The target was a carboxypeptidase regulatory-like domain-containing protein from a Gemmatimonadota bacterium, and the sequence used may represent a single domain of it.

Target sequence: MSSCRLSGVVRDPSGSPVRSALVVLLPTGVGTVTGVGGEFALHLPPGRFRLQVQAAGYKWEESEELHLSRGAVVRQEIVLTPRHPAANLRPWRERLGPRASLR

The site lay across a set of strands and their neighboring loops. The strands offered the aliphatic side chains of L22, V24, L26 and V33, exposed backbone at G29 and G31, and the polar R50, Q52 and Q54. The loops added A55, A56, W60 and R83. The binder was a nanobody (VHH) of 116 residues, numbered here sequentially along the chain rather than by an antibody scheme.

Starting design: QVQLVESGGGLVQPGGRLRLSCAASGFTFSDSFFQWYRQSPGTERELVAAIYGRNKIPDYGDSVKGRFTISRDNAKTTVYLEMNSLKPEDTATYYCSALVGNRQYWGRGTQVTVSS

Co-folded model of the target and the binder:
Amino acid sequence: MSSCRLSGVVRDPSGSPVRSALVVLLPTGVGTVTGVGGEFALHLPPGRFRLQVQAAGYKWEESEELHLSRGAVVRQEIVLTPRHPAANLRPWRERLGPRASLR
Amino acid sequence: QVQLVESGGGLVQPGGRLRLSCAASGFTFSDSFFQWYRQSPGTERELVAAIYGRNKIPDYGDSVKGRFTISRDNAKTTVYLEMNSLKPEDTATYYCSALVGNRQYWGRGTQVTVSS
């Protein structure tokens, strides 16, 4: 088994899911988006990388360096902080951002 | 097939301006989430700007906010990065990237050098 599984959830500080958030692994550049429950999952080779998480209306977040050994199964919970209280009060359509969905 | 081709890089003096272009093809442009990253030798890629979805909401890293503007032109299937008040620390290879389906795609990059 030569791959790793990384999964997780993206939420706001109140615990509500952040859907349509982009999750990018650097330096590899592998990415995906969160689904309606804020969930994401990725399969990747072993190595060292950081998660970078972006969503409209939120400060983007970058994880500490993760080191995944062969066959690792890792779960991350990521909390995105609104960029500004006024921005977080914008109509919901502006906070949903781009669209790509998980299957 | 998905292609992202950056252009517009070059050598410029501090305080100068450049406009980068990212020509996109092989996917539905209007639905895509676009970013500009940059990387200097010996560093990790830094997210610089992003433009979200159909409503075209831009977002920026703190180091470039107020100086850089990301935009998109659906008719030309092109994403832009307008860079003003350039500083030596903006020197980097700039990469366009896009999420298409559940995959992230990257261009080959264009070099920006800000030198006095």

No experiment was done, so every structure and every change in binding described here is a computed prediction.

The starting nanobody used both its CDRs and its framework. From the CDRs, F33 rested on target L22, Y52 on Q54, A55 and A56, and L99 on L22 and V33, while D59 met W60 and formed a salt bridge with R83. From the framework, Y37 hydrogen-bonded to target Q52 and Q54, L47 lay against those glutamines and W60, and W106 hydrogen-bonded to the G29 backbone. Binder E44 paired with target R50, although it also sat near the like charges of E62 and E65. Each mutant carried one binder substitution and was compared with the running best, initially this design.

The first mutant, Y52I, replaced the CDR2 tyrosine that lay against target Q54, A55 and A56. As far as binding the target went, the substitution was predicted to be detrimental. The mutant could not be placed reliably on the target, so its contacts were unknown. Isoleucine is hydrophobic but shorter and branched near the backbone, and it probably could not cover this patch as a flat ring did.

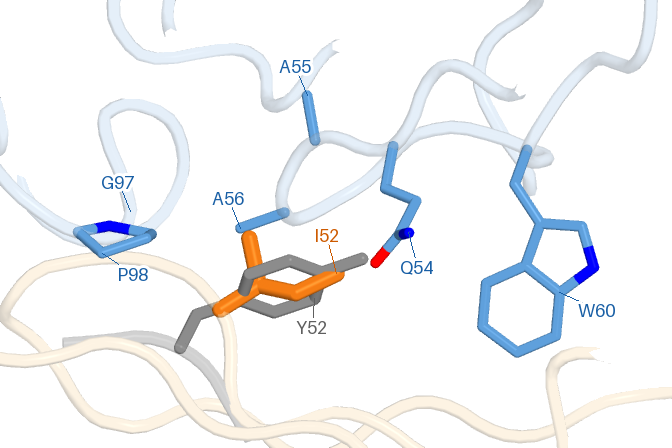
Y52I overlaid on the earlier design's pose near target Q54, A55, A56 and W60, with the old side chain in gray, the new one in orange and target residues in blue. These views use one predicted model apiece and draw its polar contacts as dashes; the discussion ignores those that don't recur across predictions.

Y52W was examined next, exchanging the same tyrosine over Q54, A55 and A56 for a larger aromatic residue. Predicted binding was essentially unaffected by it. The tryptophan kept those contacts and also reached target L22. A broad ring therefore seemed to be what this position needed, although the added reach brought no clear benefit, and tyrosine was retained.

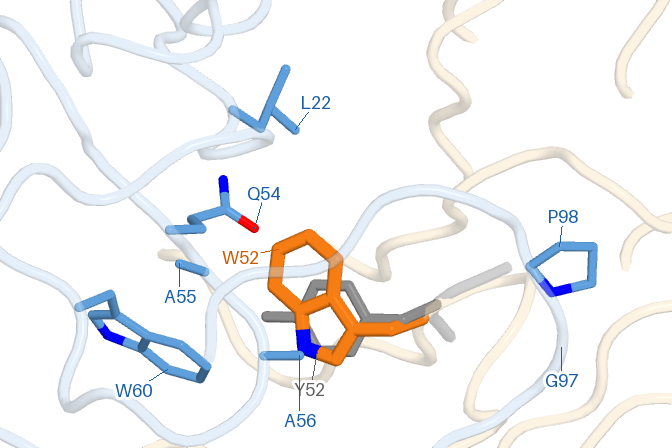
Y52W beside target L22, Q54, A55, A56 and W60.

In CDR3, L99Y replaced the leucine that sat against target L22 and V33. Modeling suggested that, upon this substitution, the binder lost affinity for the target. No dependable binding mode emerged. Leucine is a natural partner for those aliphatic side chains, and a longer, more rigid aromatic residue may have fitted poorly between them.

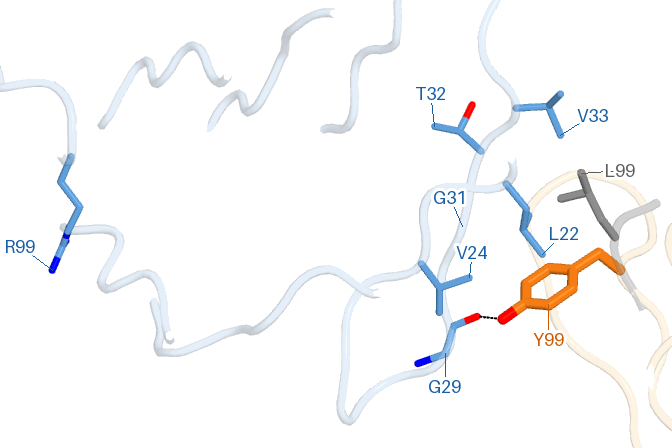
L99Y with target L22, V24, G31 and V33.

G53F added a large side chain at a CDR2 glycine that had no consistent contact with the target. The binder ended up binding worse in the prediction, and its placement became uncertain. Glycine permits backbone angles that other residues disfavor, so the substitution may have distorted the loop immediately beside Y52.

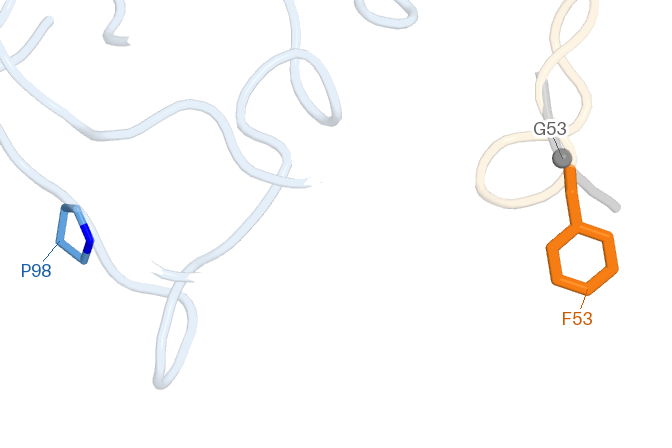
G53F near target P98.

L99F returned to the leucine against target L22 and V33, this time with a ring that had no hydroxyl. Computed binding came out weaker than for the running best, and the model did not settle on a pose. Since phenylalanine and tyrosine both fared poorly, the size or shape of the ring was a likelier cause than tyrosine's polarity. Leucine stayed.

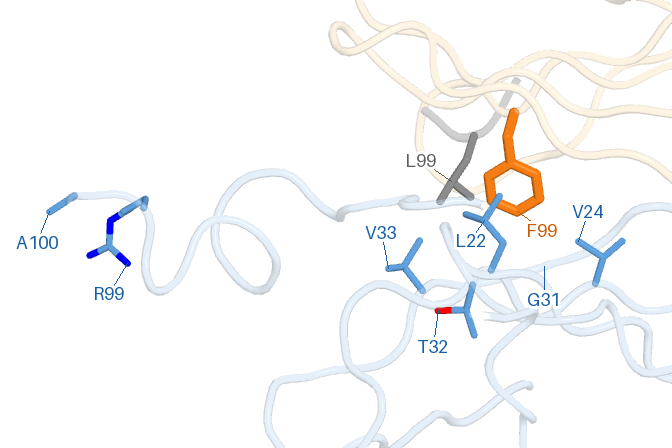
L99F with target L22, V24, G31 and V33.

D31W changed a CDR1 aspartate that made no lasting contact with the target. For predicted binding, the substitution was strongly detrimental. No trustworthy complex was obtained, and there was no lost contact to explain the result. Replacing a small charged residue with a bulky aromatic one might have altered the conformation of CDR1.

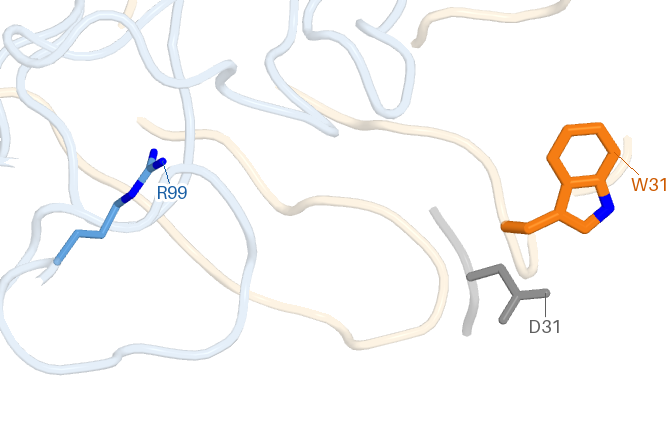
D31W near target R99.

Y52A cut the side chain that covered target Q54, A55 and A56 down to a methyl group. Modeled binding was diminished by it, and the binder's position on the target was left unresolved. Removing the ring presumably left that patch uncovered, which supported the view that tyrosine contributed directly to the interface.

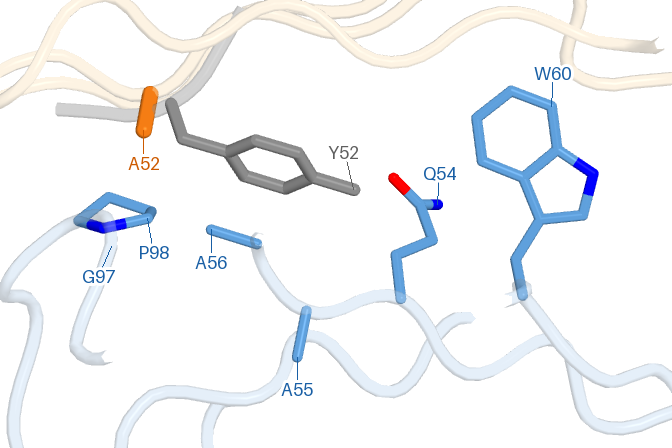
Y52A overlaid on the earlier design's pose, with target Q54, A55, A56 and W60.

Y52V put a small branched residue in place of the same ring over Q54, A55 and A56. The calculations suggested that the binder lost a great deal of affinity, and they gave no reliable pose. With isoleucine, alanine and valine all unfavorable and tryptophan tolerated, the position appeared to want an aromatic surface rather than hydrophobicity alone. Why valine fared worse than alanine was unclear.

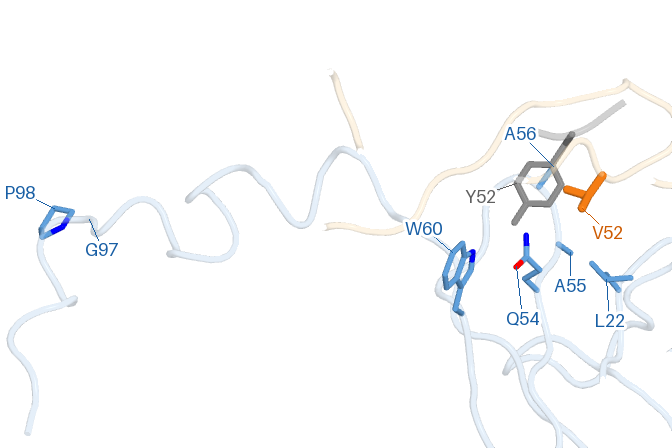
Y52V beside target L22, Q54, A55, A56 and W60.

Q104L replaced a CDR3 glutamine that only grazed target L22, V24, G29, V30 and G31. The binder ended up binding better, according to the model. The leucine settled against V24, and elsewhere binder Y52 gained a hydrogen bond to target Q54. A nonpolar side chain probably suited this patch of aliphatic residues and glycines better than an amide, which is costly to remove from water unless it finds a partner. This mutant became the running best.

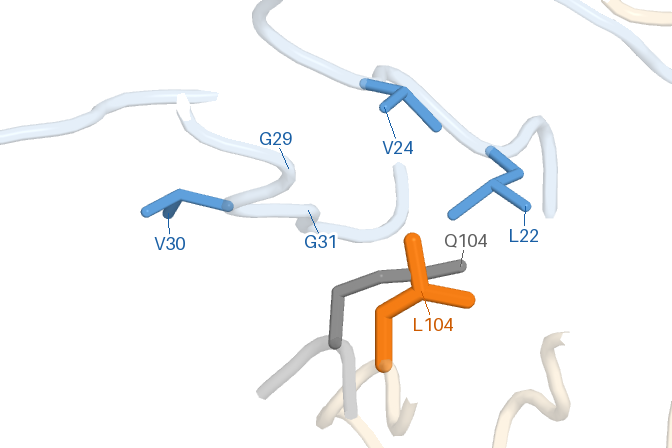
Q104L with target L22, V24, G29, V30 and G31.

K56D reversed the charge of a CDR2 lysine that made only glancing contact with target A56. Predicted binding came out about equal to the running best. The aspartate had no persistent target contact, while binder L104 now lay against target G29 and formed a backbone-to-backbone hydrogen bond with it, to no net benefit. Position 56 seemed too peripheral for its charge to matter much, and lysine was kept.

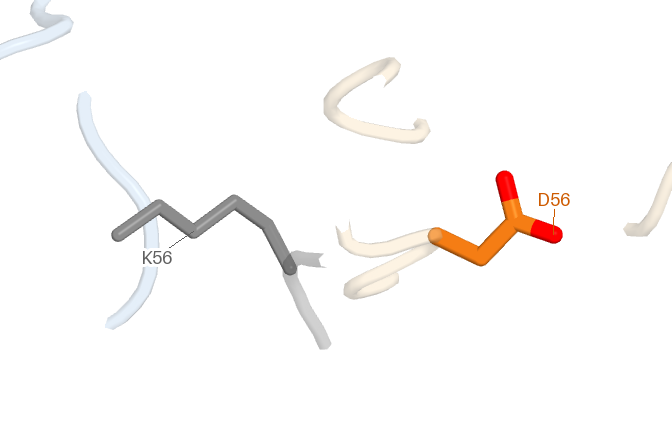
K56D with the old binder overlaid on the new pose and no target residue close enough to be drawn.

L104P replaced the newly introduced leucine, which rested on target V24. As far as binding went, the substitution was computed to be beneficial. The proline lay against target G31 instead, and binder N102 came into contact with target V33, while Y52 lost its packing against Q54. Like leucine, proline is nonpolar, but its compact ring can sit close to a glycine-rich strand, and its restricted backbone may have helped hold CDR3 in a useful shape. The running best now carried P104.

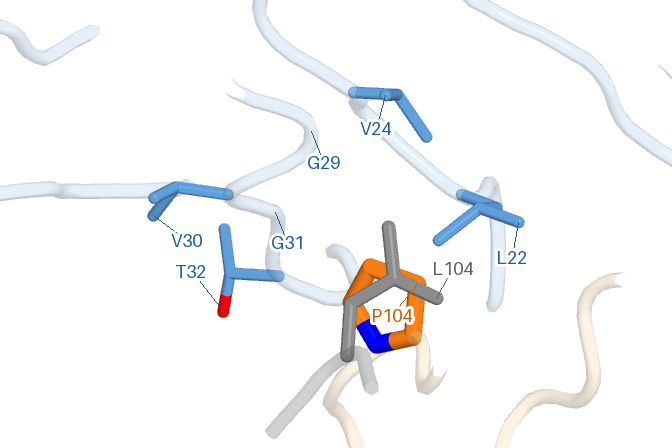
L104P with target L22, V24, G29, V30, G31 and T32.

N55D placed a negative charge at a CDR2 asparagine that had no regular contact with the target. Predicted binding was sharply diminished by it, and the complex could not be modeled with confidence. The contacts did not explain this. The two side chains are almost the same size, so the new charge, or the loss of a hydrogen-bond donor within the loop, may have been responsible.

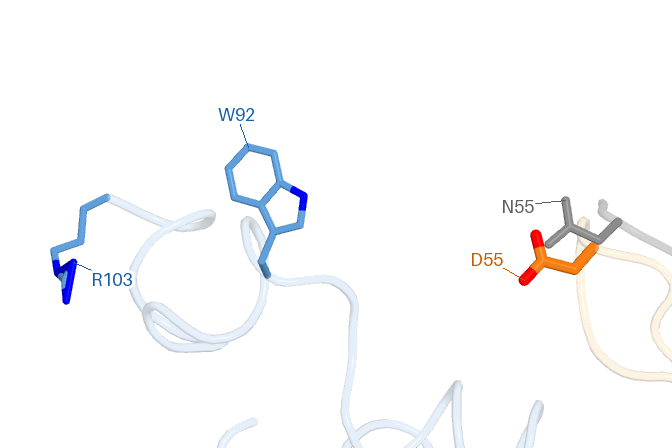
N55D near target W92 and R103.

Y52I was then tried on the P104 design, in which the tyrosine hydrogen-bonded to target Q54 and W60 and lay against A55 and A56. Modeling suggested a large loss of affinity, again without a dependable pose. Isoleucine could supply neither the ring nor the hydroxyl. The penalty was greater than in the starting design, perhaps because the tyrosine now had polar interactions to lose as well.

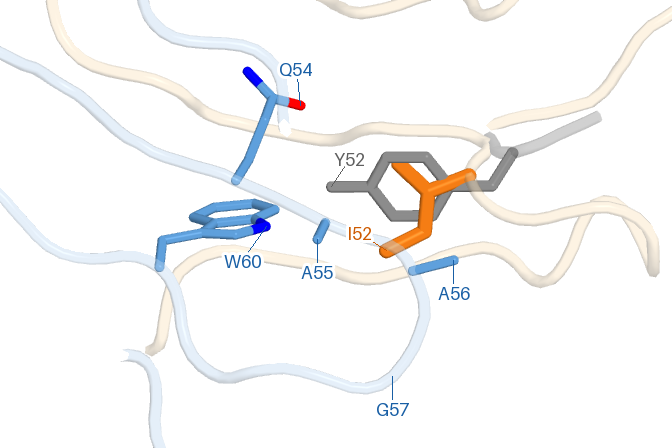
Y52I overlaid on the earlier design's pose, with target Q54, A55, A56, G57 and W60.

I57Y enlarged a CDR2 isoleucine that did not consistently touch the target. The binder ended up binding much worse in the model, with no well-defined placement. Known contacts offered no explanation. The isoleucine may have supported the loop that presents Y52 and D59, a role that a larger aromatic side chain might not have filled.

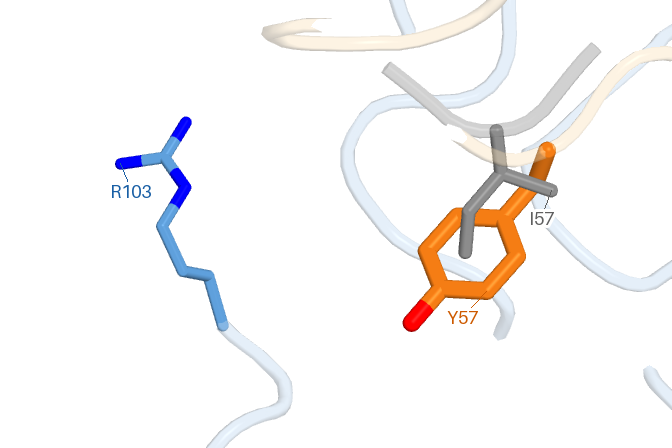
I57Y near target R103.

D59F replaced the CDR2 aspartate that formed a salt bridge with target R83, hydrogen-bonded to W60 and sat closely against both. Computed binding came out far weaker than for the running best, and no reliable arrangement was found. A phenyl ring can in principle stack with tryptophan or arginine, but it could not reproduce the charge pairing or the hydrogen bond, and their loss was the likely cause.

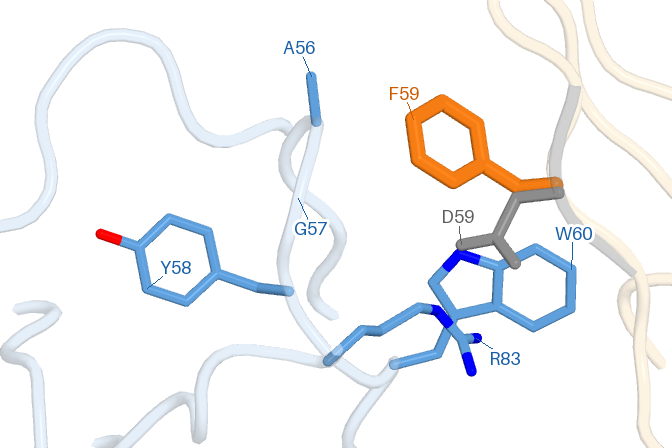
D59F overlaid on the earlier design's pose, with target A56, G57, Y58, W60 and R83.

F33Q changed a CDR1 phenylalanine that had originally rested on target L22 but, in the running best, only brushed S20. For binding, the substitution was predicted to be beneficial. The glutamine hydrogen-bonded to target Q54, while binder Y37 lost its own hydrogen bond to that residue. Binder K56 also settled against target A56, and P104 against L22. Exchanging an underused ring for an amide with a polar partner probably helped, although the accompanying shifts may have contributed too. The substitution was carried forward alongside P104.

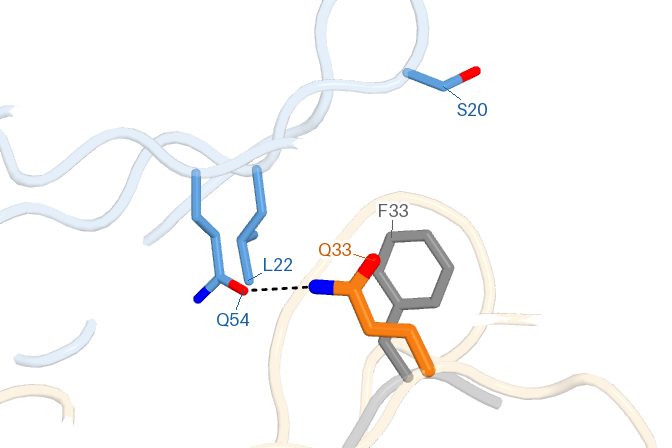
F33Q with target S20, L22 and Q54.

D59T was examined in this new background, where the aspartate still lay against target W60 and R83 and kept its salt bridge to the arginine. Modeled binding was greatly diminished by it, and the pose became uncertain. Threonine is small and polar, so its poor showing alongside phenylalanine pointed to the missing negative charge more than to bulk. Aspartate was retained.

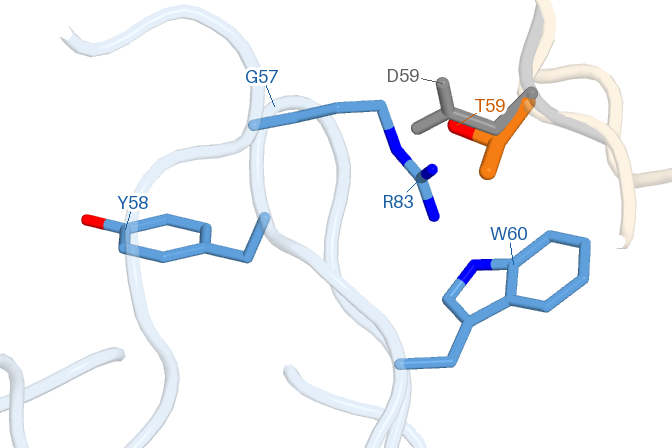
D59T overlaid on the earlier design's pose, with target G57, Y58, W60 and R83.

The best design overall carried F33Q and Q104P, the latter reached by way of leucine. It was predicted to bind far better than the starting nanobody, and its interface was modeled with confidence.

Final design: QVQLVESGGGLVQPGGRLRLSCAASGFTFSDSQFQWYRQSPGTERELVAAIYGRNKIPDYGDSVKGRFTISRDNAKTTVYLEMNSLKPEDTATYYCSALVGNRPYWGRGTQVTVSS

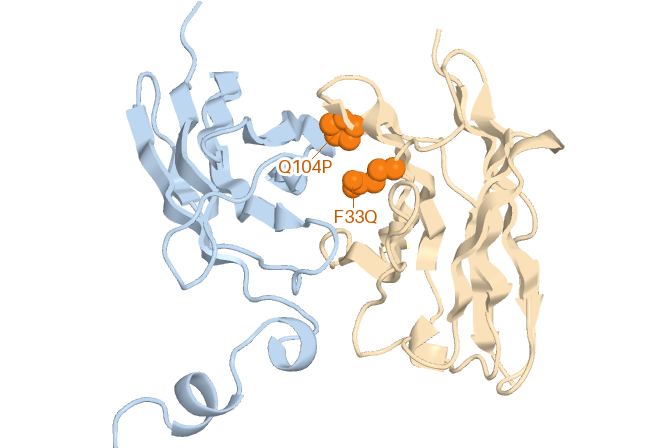
The whole final complex, with the target in pale blue, the binder in pale orange and the side chains that differ from the start as orange spheres.

Taken together, the predictions favored an aromatic residue at binder position 52, covering target A55 and A56. Tyrosine there also hydrogen-bonded to Q54 and W60, and tryptophan was tolerated in the starting design. They favored aspartate at 59 to pair with target R83, and glutamine over phenylalanine at 33 to hydrogen-bond with Q54. Along the nonpolar strand surface, they preferred leucine at 99 against target V33 and a nonpolar residue at 104, with proline against L22 and G31 the best of those tried.

The framework supplied the rest of the modeled interface: Y37 hydrogen-bonded to target Q52, E44 paired with R50, R45 lay against L26, L47 covered Q52, Q54 and W60, and W106 bonded to the G29 backbone. None of these was varied, so their individual importance remained untested, as did the effect of binder K65 lying near the like charge of target R83.

The predictions argued against aliphatic residues at binder position 52, aromatic rings at 99 and loss of the charge at 59. They also disfavored large aromatics at 31, 53 and 57 and aspartate at 55, even though the original residues there made no consistent contact with the target. Of the peripheral positions tried, only 56 accepted a substitution without a predicted cost.